Engineer: The target is Cmr5, a bacterial protein associated with the CRISPR type III-B/RAMP module, and the binder is a nanobody.

Target sequence: MNENNLEYTLNKLGFDIANSSQKDKEILRFIDKALGVLSNDGVYAYYVFCLSKNDGKYSNIFINKPIKTLKPFFQSEYSDKAEEFFQELSKDIYELLFFKESLEKALIYARYHAKAMGE

Starting nanobody: QLQLVESGGGLVQAGGSLRLSCTASGSTYSSGWFRQGPGKEREFVAYINESRGRIYYADSVKGRFTISRDNAKNTLYLQMNSLKSEDTAVYYCAAVPELGIGYIVWGKGTRVTVSS

Predicted complex (target, then binder):
Amino acid sequence: MNENNLEYTLNKLGFDIANSSQKDKEILRFIDKALGVLSNDGVYAYYVFCLSKNDGKYSNIFINKPIKTLKPFFQSEYSDKAEEFFQELSKDIYELLFFKESLEKALIYARYHAKAMGE
Amino acid sequence: QLQLVESGGGLVQAGGSLRLSCTASGSTYSSGWFRQGPGKEREFVAYINESRGRIYYADSVKGRFTISRDNAKNTLYLQMNSLKSEDTAVYYCAAVPELGIGYIVWGKGTRVTVSS
């Protein structure tokens, strides 16, 4: 049940991120860069990248929305404040891996949705 | 750089027991075991969150497997009892180091084969 709900949720998160690119095409390049950082360097590096790039212009899309979307699937309670969330998440291998893999899937969906929208 | 070394894998008869060890070269916030069976995706087995004092098991191993840690030796253990053929897999140790940015380090794995 939770796994089915998760896949639907990740596809919808990806769709919502892709929709944001309709008004700002720079988001398309940001998806690819953020996914690369996440996959190669990990969750905390992803957070810092999104926070620092373009003065955090896309933080709501790439940080806050993923936190809000994925928190219901965690076993632990976490802060809504991004820095506290990522610091505590980085101490739990299961939930860190879950967040990393889930976010990777959502960003892959976002890339596919954005491509379909721009064709 | 954190390094993880697994040991204790081998061939065991169904119903038997095996104890896996994973020695870390440094301190960790959290560590656990994952496994990948033939033709299957890697799956969660058990983990310890040291900062929260919590232990979690996959449903498929509850009551049969016990995870524990010797902090003095930086060693994580997985005691596997009542083994079944479906437990056949490469078992991977994984950890989140205390001294790094919160990323996951994986061991190279140790093979467990359960024969009938």

Where does the nanobody sit?

Analyst: On a mostly helical patch spanning target residues N40 to Y44 and much of Q87 to E101, beside a loop around S76. Numbering is sequential along each chain, with no antibody scheme. All structures and outcomes here are computed predictions, not laboratory measurements.

Engineer: Take S31M+L99S. Binder S31 only grazes target I93, and binder L99 has no stable contact. Is this variant predicted to bind worse than the start?

Analyst: No, better, so it becomes the template, the best design so far, on which further mutations are made. M31 still grazes target I93 and S99 makes no lasting contact, but binder Y29 and V96 now meet target S90, and binder I101 meets target Q87. The benefit may be indirect, and neither mutation can be credited alone.

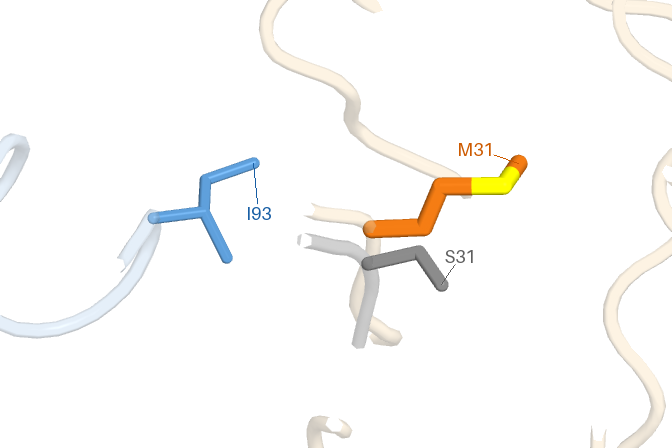
S31M beside target I93, with the old side chain gray, the new one orange and the target's residues blue. Here and below, any dashes link polar atoms that lie close in one sampled model; the text goes by what most predictions agree on, which may be fewer bonds.

Engineer: Binder A94 lightly brushes target I93. Is A94I favourable or unfavourable for predicted binding?

Analyst: Strongly unfavourable, so the template stays. No reliable binding pose emerges. A branched isoleucine may need more room than this position offers.

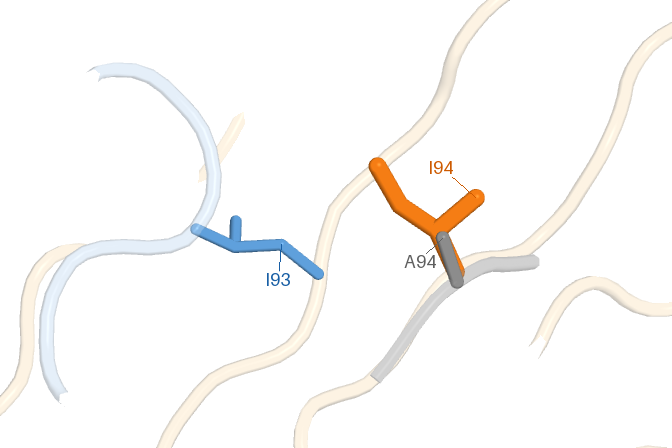
A94I beside target I93.

Engineer: In R52T+I104N, binder R52 starts out hydrogen-bonded to target S76, and binder I104 lies against target L96 and L97. Should I expect binding to stay intact or change?

Analyst: Expect a large change for the worse, with no dependable pose. Asparagine probably suits those leucines poorly, though losing the arginine could also matter.

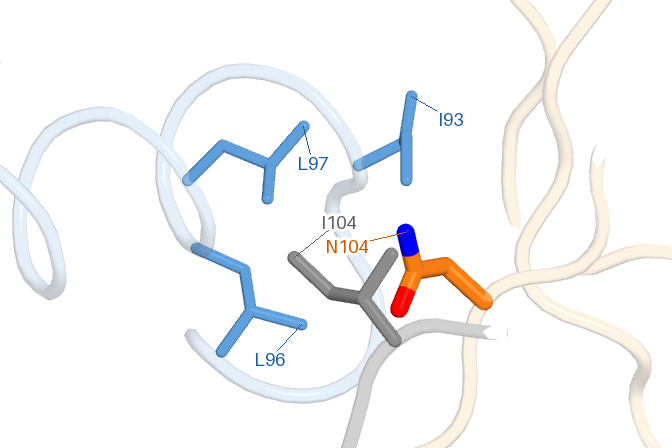
I104N with target I93, L96 and L97.

Engineer: Binder Y29 rests on target S90 and K91, while binder S51 has no stable contact. Is Y29A+S51T predicted to bind worse than the template?

Analyst: Yes, far worse. A29 keeps only target K91, and T51 stays uninvolved. Binder S30 gains a hydrogen bond to the target K91 backbone, but binder V96 loses target S90 and L96, and binder I101 loses target Q87. The missing ring is the likelier cause, although the pair leaves that unproven.

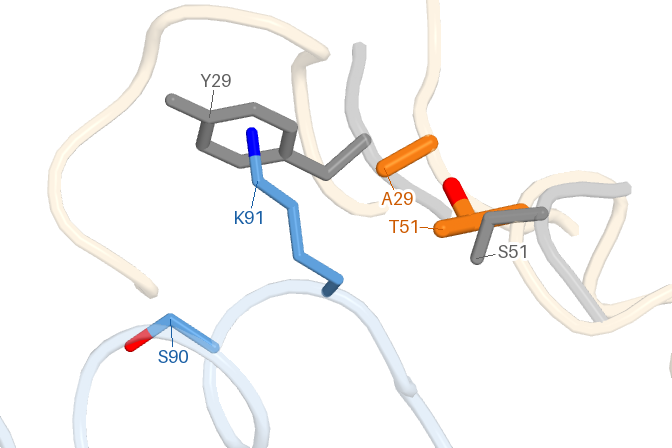
Y29A+S51T with target S90 and K91.

Engineer: Binder G100 has no consistent contact with the target. Is G100V favourable or unfavourable?

Analyst: Favourable in the prediction, and it joins S31M+L99S in the template. V100 has no consistent contact either, so contacts don't explain the gain. Valine might restrict the loop's flexibility.

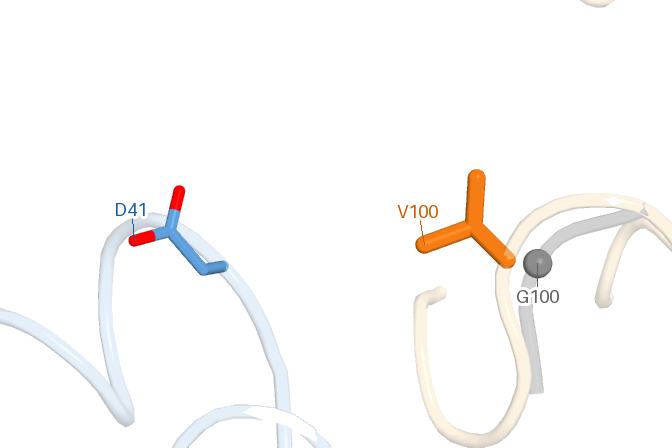
G100V with target D41.

Engineer: Next is E50W+R52G. Binder E50 has no steady partner, while binder R52 hydrogen-bonds to target S76 and the E77 backbone. Should I expect binding to hold or change?

Analyst: It is predicted to become much worse, and the nanobody cannot be placed with confidence. Removing the arginine's bonds or adding a bulky tryptophan could each be responsible.

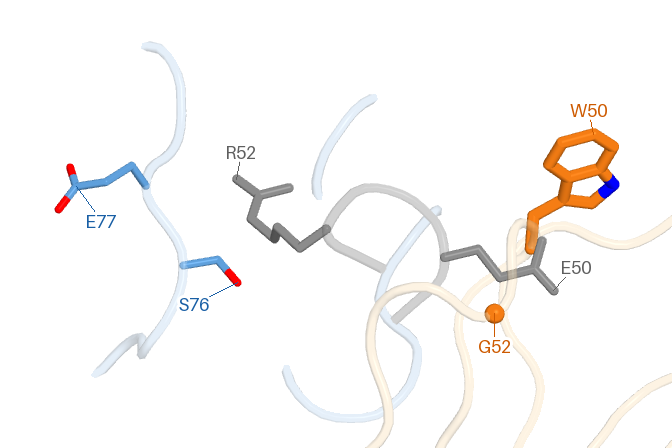
E50W+R52G laid onto the template's pose, with target S76 and E77.

Engineer: Binder S30 nestles against target K91, D92 and I93, hydrogen-bonding to the I93 backbone. Is S30R worse than the template?

Analyst: Yes, predicted binding is far worse, without a reliable pose. Serine can bring a hydroxyl close to the target backbone, where a long arginine probably cannot fit.

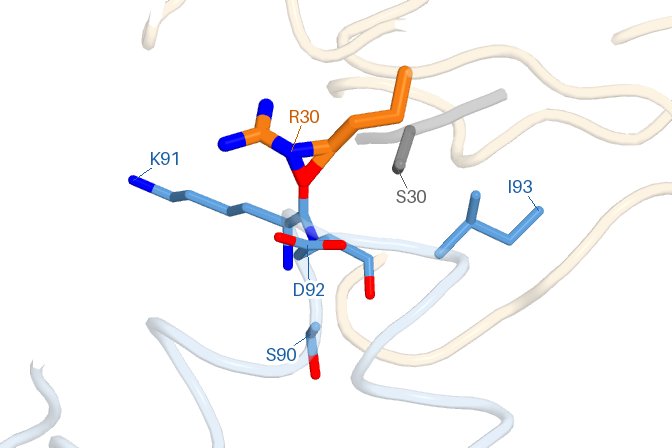
S30R with target S90, K91, D92 and I93.

Engineer: S30Y+R52M replaces that same serine and the binder arginine that reaches target S76 and E77. Favourable or unfavourable?

Analyst: Very unfavourable as modelled, and the pose is uncertain. Crowding at binder position 30 would fit both this result and S30R, though R52M may contribute.

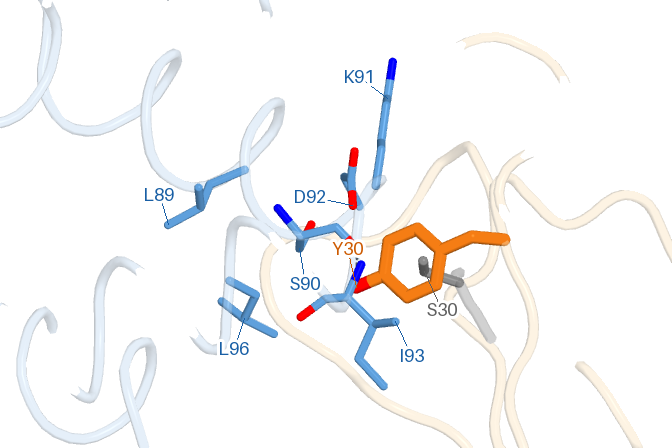
S30Y with target L89 through I93, and L96.

Engineer: Binder S51 still has no stable target contact. Should I expect S51A to leave binding intact or change it?

Analyst: Expect it to stay about the same. A51 makes no steady contact either, suggesting that the hydroxyl matters little. The template keeps S51.

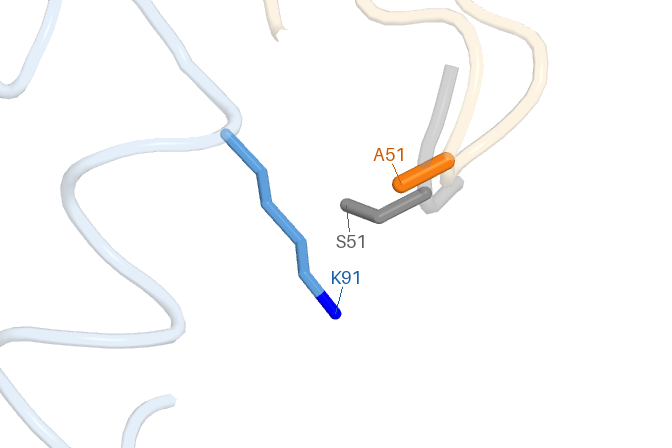
S51A with target K91.

Engineer: Binder G32 just brushes target I93, and binder R52 bonds to target S76 and E77. Is G32K+R52E worse than the template?

Analyst: Yes, far worse by prediction, with no trustworthy pose. Lysine may crowd the interface, and glutamate may be repelled by the target's nearby acidic residues. The pair doesn't separate those effects.

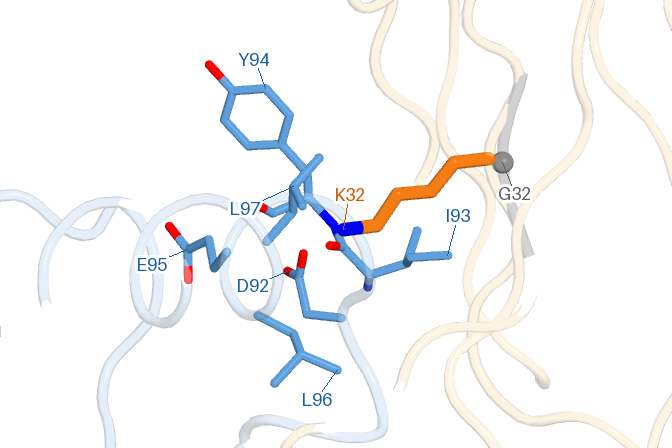
G32K laid onto the template's pose, with target D92 through L97.

Engineer: Binder Y103 leans on target D41. Is Y103H favourable or unfavourable?

Analyst: Neither; it looks neutral in the prediction, so Y103 stays. H103 keeps the contact and hydrogen-bonds to the target D41 backbone, while binder I101 picks up target S90. Either ring seems adequate, and an added hydrogen bond need not improve a design.

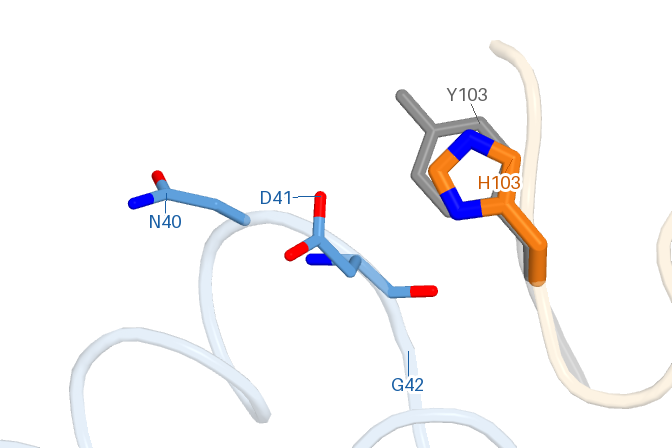
Y103H with target N40, D41 and G42.

Engineer: Binder Y47 and N49 both hydrogen-bond to target D92, and the tyrosine also lies against target I93 and Y94. Should I expect Y47T+N49R to preserve binding or change it?

Analyst: Expect a change for the worse. T47 keeps target I93 and Y94, and R49 touches target D92 and forms a salt bridge with target E88, but both hydrogen bonds to D92 disappear. Elsewhere, binder F34 and Y56 gain contacts while binder S30, R42 and V96 lose some. The new interactions apparently fail to replace the original arrangement around target D92.

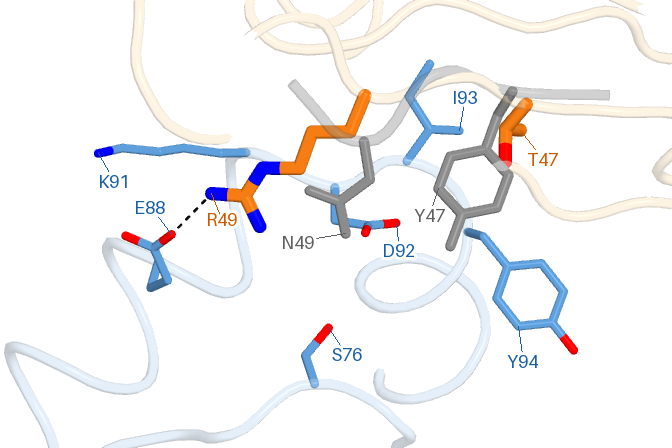
Y47T+N49R with target E88, D92, I93 and Y94.

Engineer: Binder M31 grazes target I93, and the backbone of binder G102 hydrogen-bonds to target S90 and the V43 backbone. Is M31Y+G102D worse than the template?

Analyst: Yes, computed binding is far worse, and no convincing pose forms. Aspartate may be hard to accommodate where the backbone approaches so closely, but the tyrosine could also interfere.

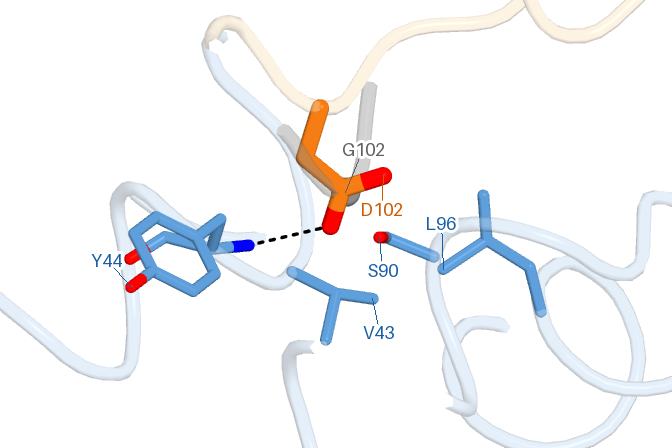
G102D with target V43, Y44, S90 and L96.

Engineer: N49R+Y103D changes the binder asparagine bonded to target D92 and the binder ring resting on target D41. Favourable or unfavourable?

Analyst: Strongly unfavourable in the prediction. R49 forms salt bridges with target E88 and D92, yet D103 has no stable contact. Binder G102 loses its backbone bond to target V43, and binder V96 loses target S90 and L96. Repulsion between D103 and target D41 may displace the loop, although this variant doesn't isolate that.

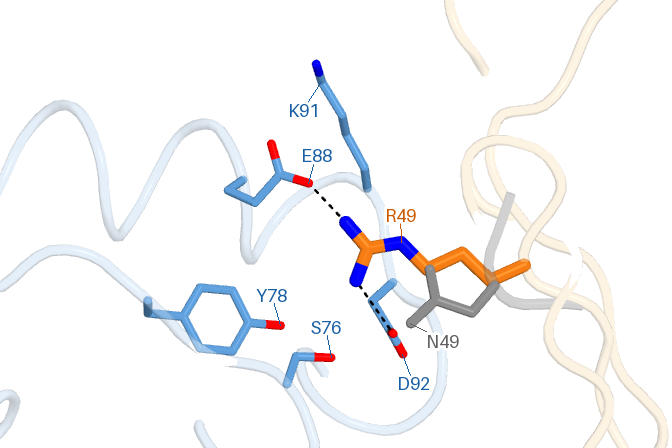
N49R with target S76, Y78, E88, K91 and D92.

Engineer: Binder V96 contacts target S90, I93 and L96, and binder I101 contacts target Y44. Should I expect V96T+I101L to leave binding intact or change it?

Analyst: Expect a change for the better, and both mutations enter the template. T96 keeps target S90 and I93, while L101 touches target Y44 and S90. Binder R52 gains hydrogen bonds to target Y78 and the E88 backbone. Similar-sized side chains may refine the fit, with threonine suiting the polar serine nearby, but the credit belongs to the pair.

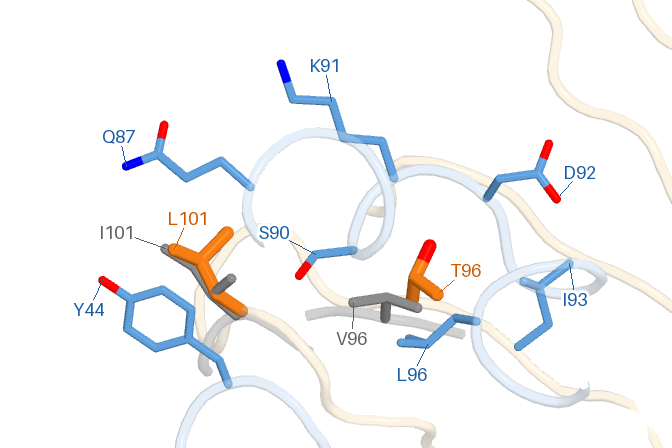
V96T+I101L with target Y44, S90, I93 and L96.

Engineer: Now Y47H+G102S. Binder Y47 bonds to target D92 and touches I93 and Y94 there, while the binder G102 backbone bonds to target V43 and S90. Is this variant worse than the template?

Analyst: Yes, it is predicted to be far worse. H47 retains target I93 and Y94 but loses D92. S102 keeps the backbone bonds, touches target V43 and Y44, and adds hydrogen bonds to target S90 and the F86 backbone. Binder R54, however, loses target S76 and E95. Losing the bond to target D92 is a plausible cause, as with Y47T+N49R, though serine might also strain the loop.

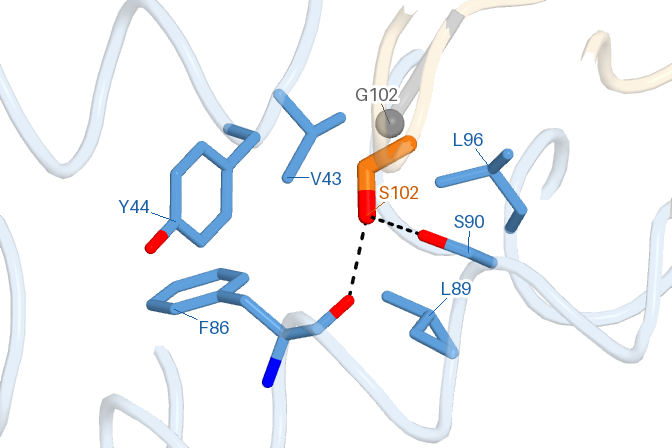
G102S with target V43, Y44, F86 and S90.

Engineer: Binder S30 sits against target D92 and I93, still bonded to the I93 backbone. Is S30L favourable or unfavourable?

Analyst: Highly unfavourable for predicted binding, with no reliable pose. Leucine is uncharged, so charge alone cannot explain the results at this position. Arginine, tyrosine and leucine are all larger than serine, and probably none can reproduce its close hydrogen bond.

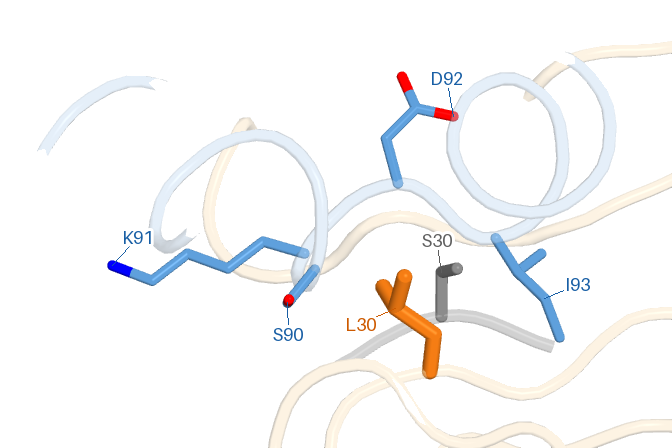
S30L with target S90, K91, D92 and I93.

Engineer: Which design comes out best overall?

Analyst: The one carrying S31M+V96T+L99S+G100V+I101L. It is predicted to bind far better than the start, and its modelled interface is confident.

Final sequence: QLQLVESGGGLVQAGGSLRLSCTASGSTYSMGWFRQGPGKEREFVAYINESRGRIYYADSVKGRFTISRDNAKNTLYLQMNSLKSEDTAVYYCAATPESVLGYIVWGKGTRVTVSS

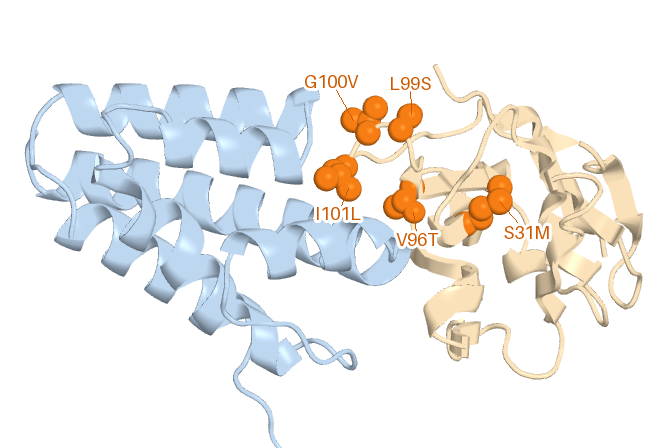
The whole final complex, with the target pale blue, the binder pale orange and side chains that differ from the start as orange spheres.

Engineer: What does this target want from a binder?

Analyst: The predictions favour nonpolar and aromatic cover over target I93, Y94, L96 and L97, supplied by binder F34, F44, Y47, Y56, A94, I104 and W106. Beside that patch, they favour a small hydrogen-bonding serine at binder position 30, the binder Y29 ring against target K91, and hydrogen bonds from binder Y47 and N49 to target D92. Binder arginines R42, R52 and R54 complement the acidic target residues E88, D92, E95 and E101. Every variant replacing R52 fares far worse, though each carries another mutation too.

In the binder's long loop, the preferred combination is T96 and L101 against target S90, valine at 100, glycine at 102 for close backbone bonding to target V43, and a ring at 103 against target D41.

The clearest thing to avoid is bulk at binder positions 30 and 94. Paired mutations also caution, less directly, against lysine at 32, aspartate at 102 or 103, and asparagine at 104. Overall, the predictions favour preserving the close fit over adding salt bridges or hydrogen bonds at its expense.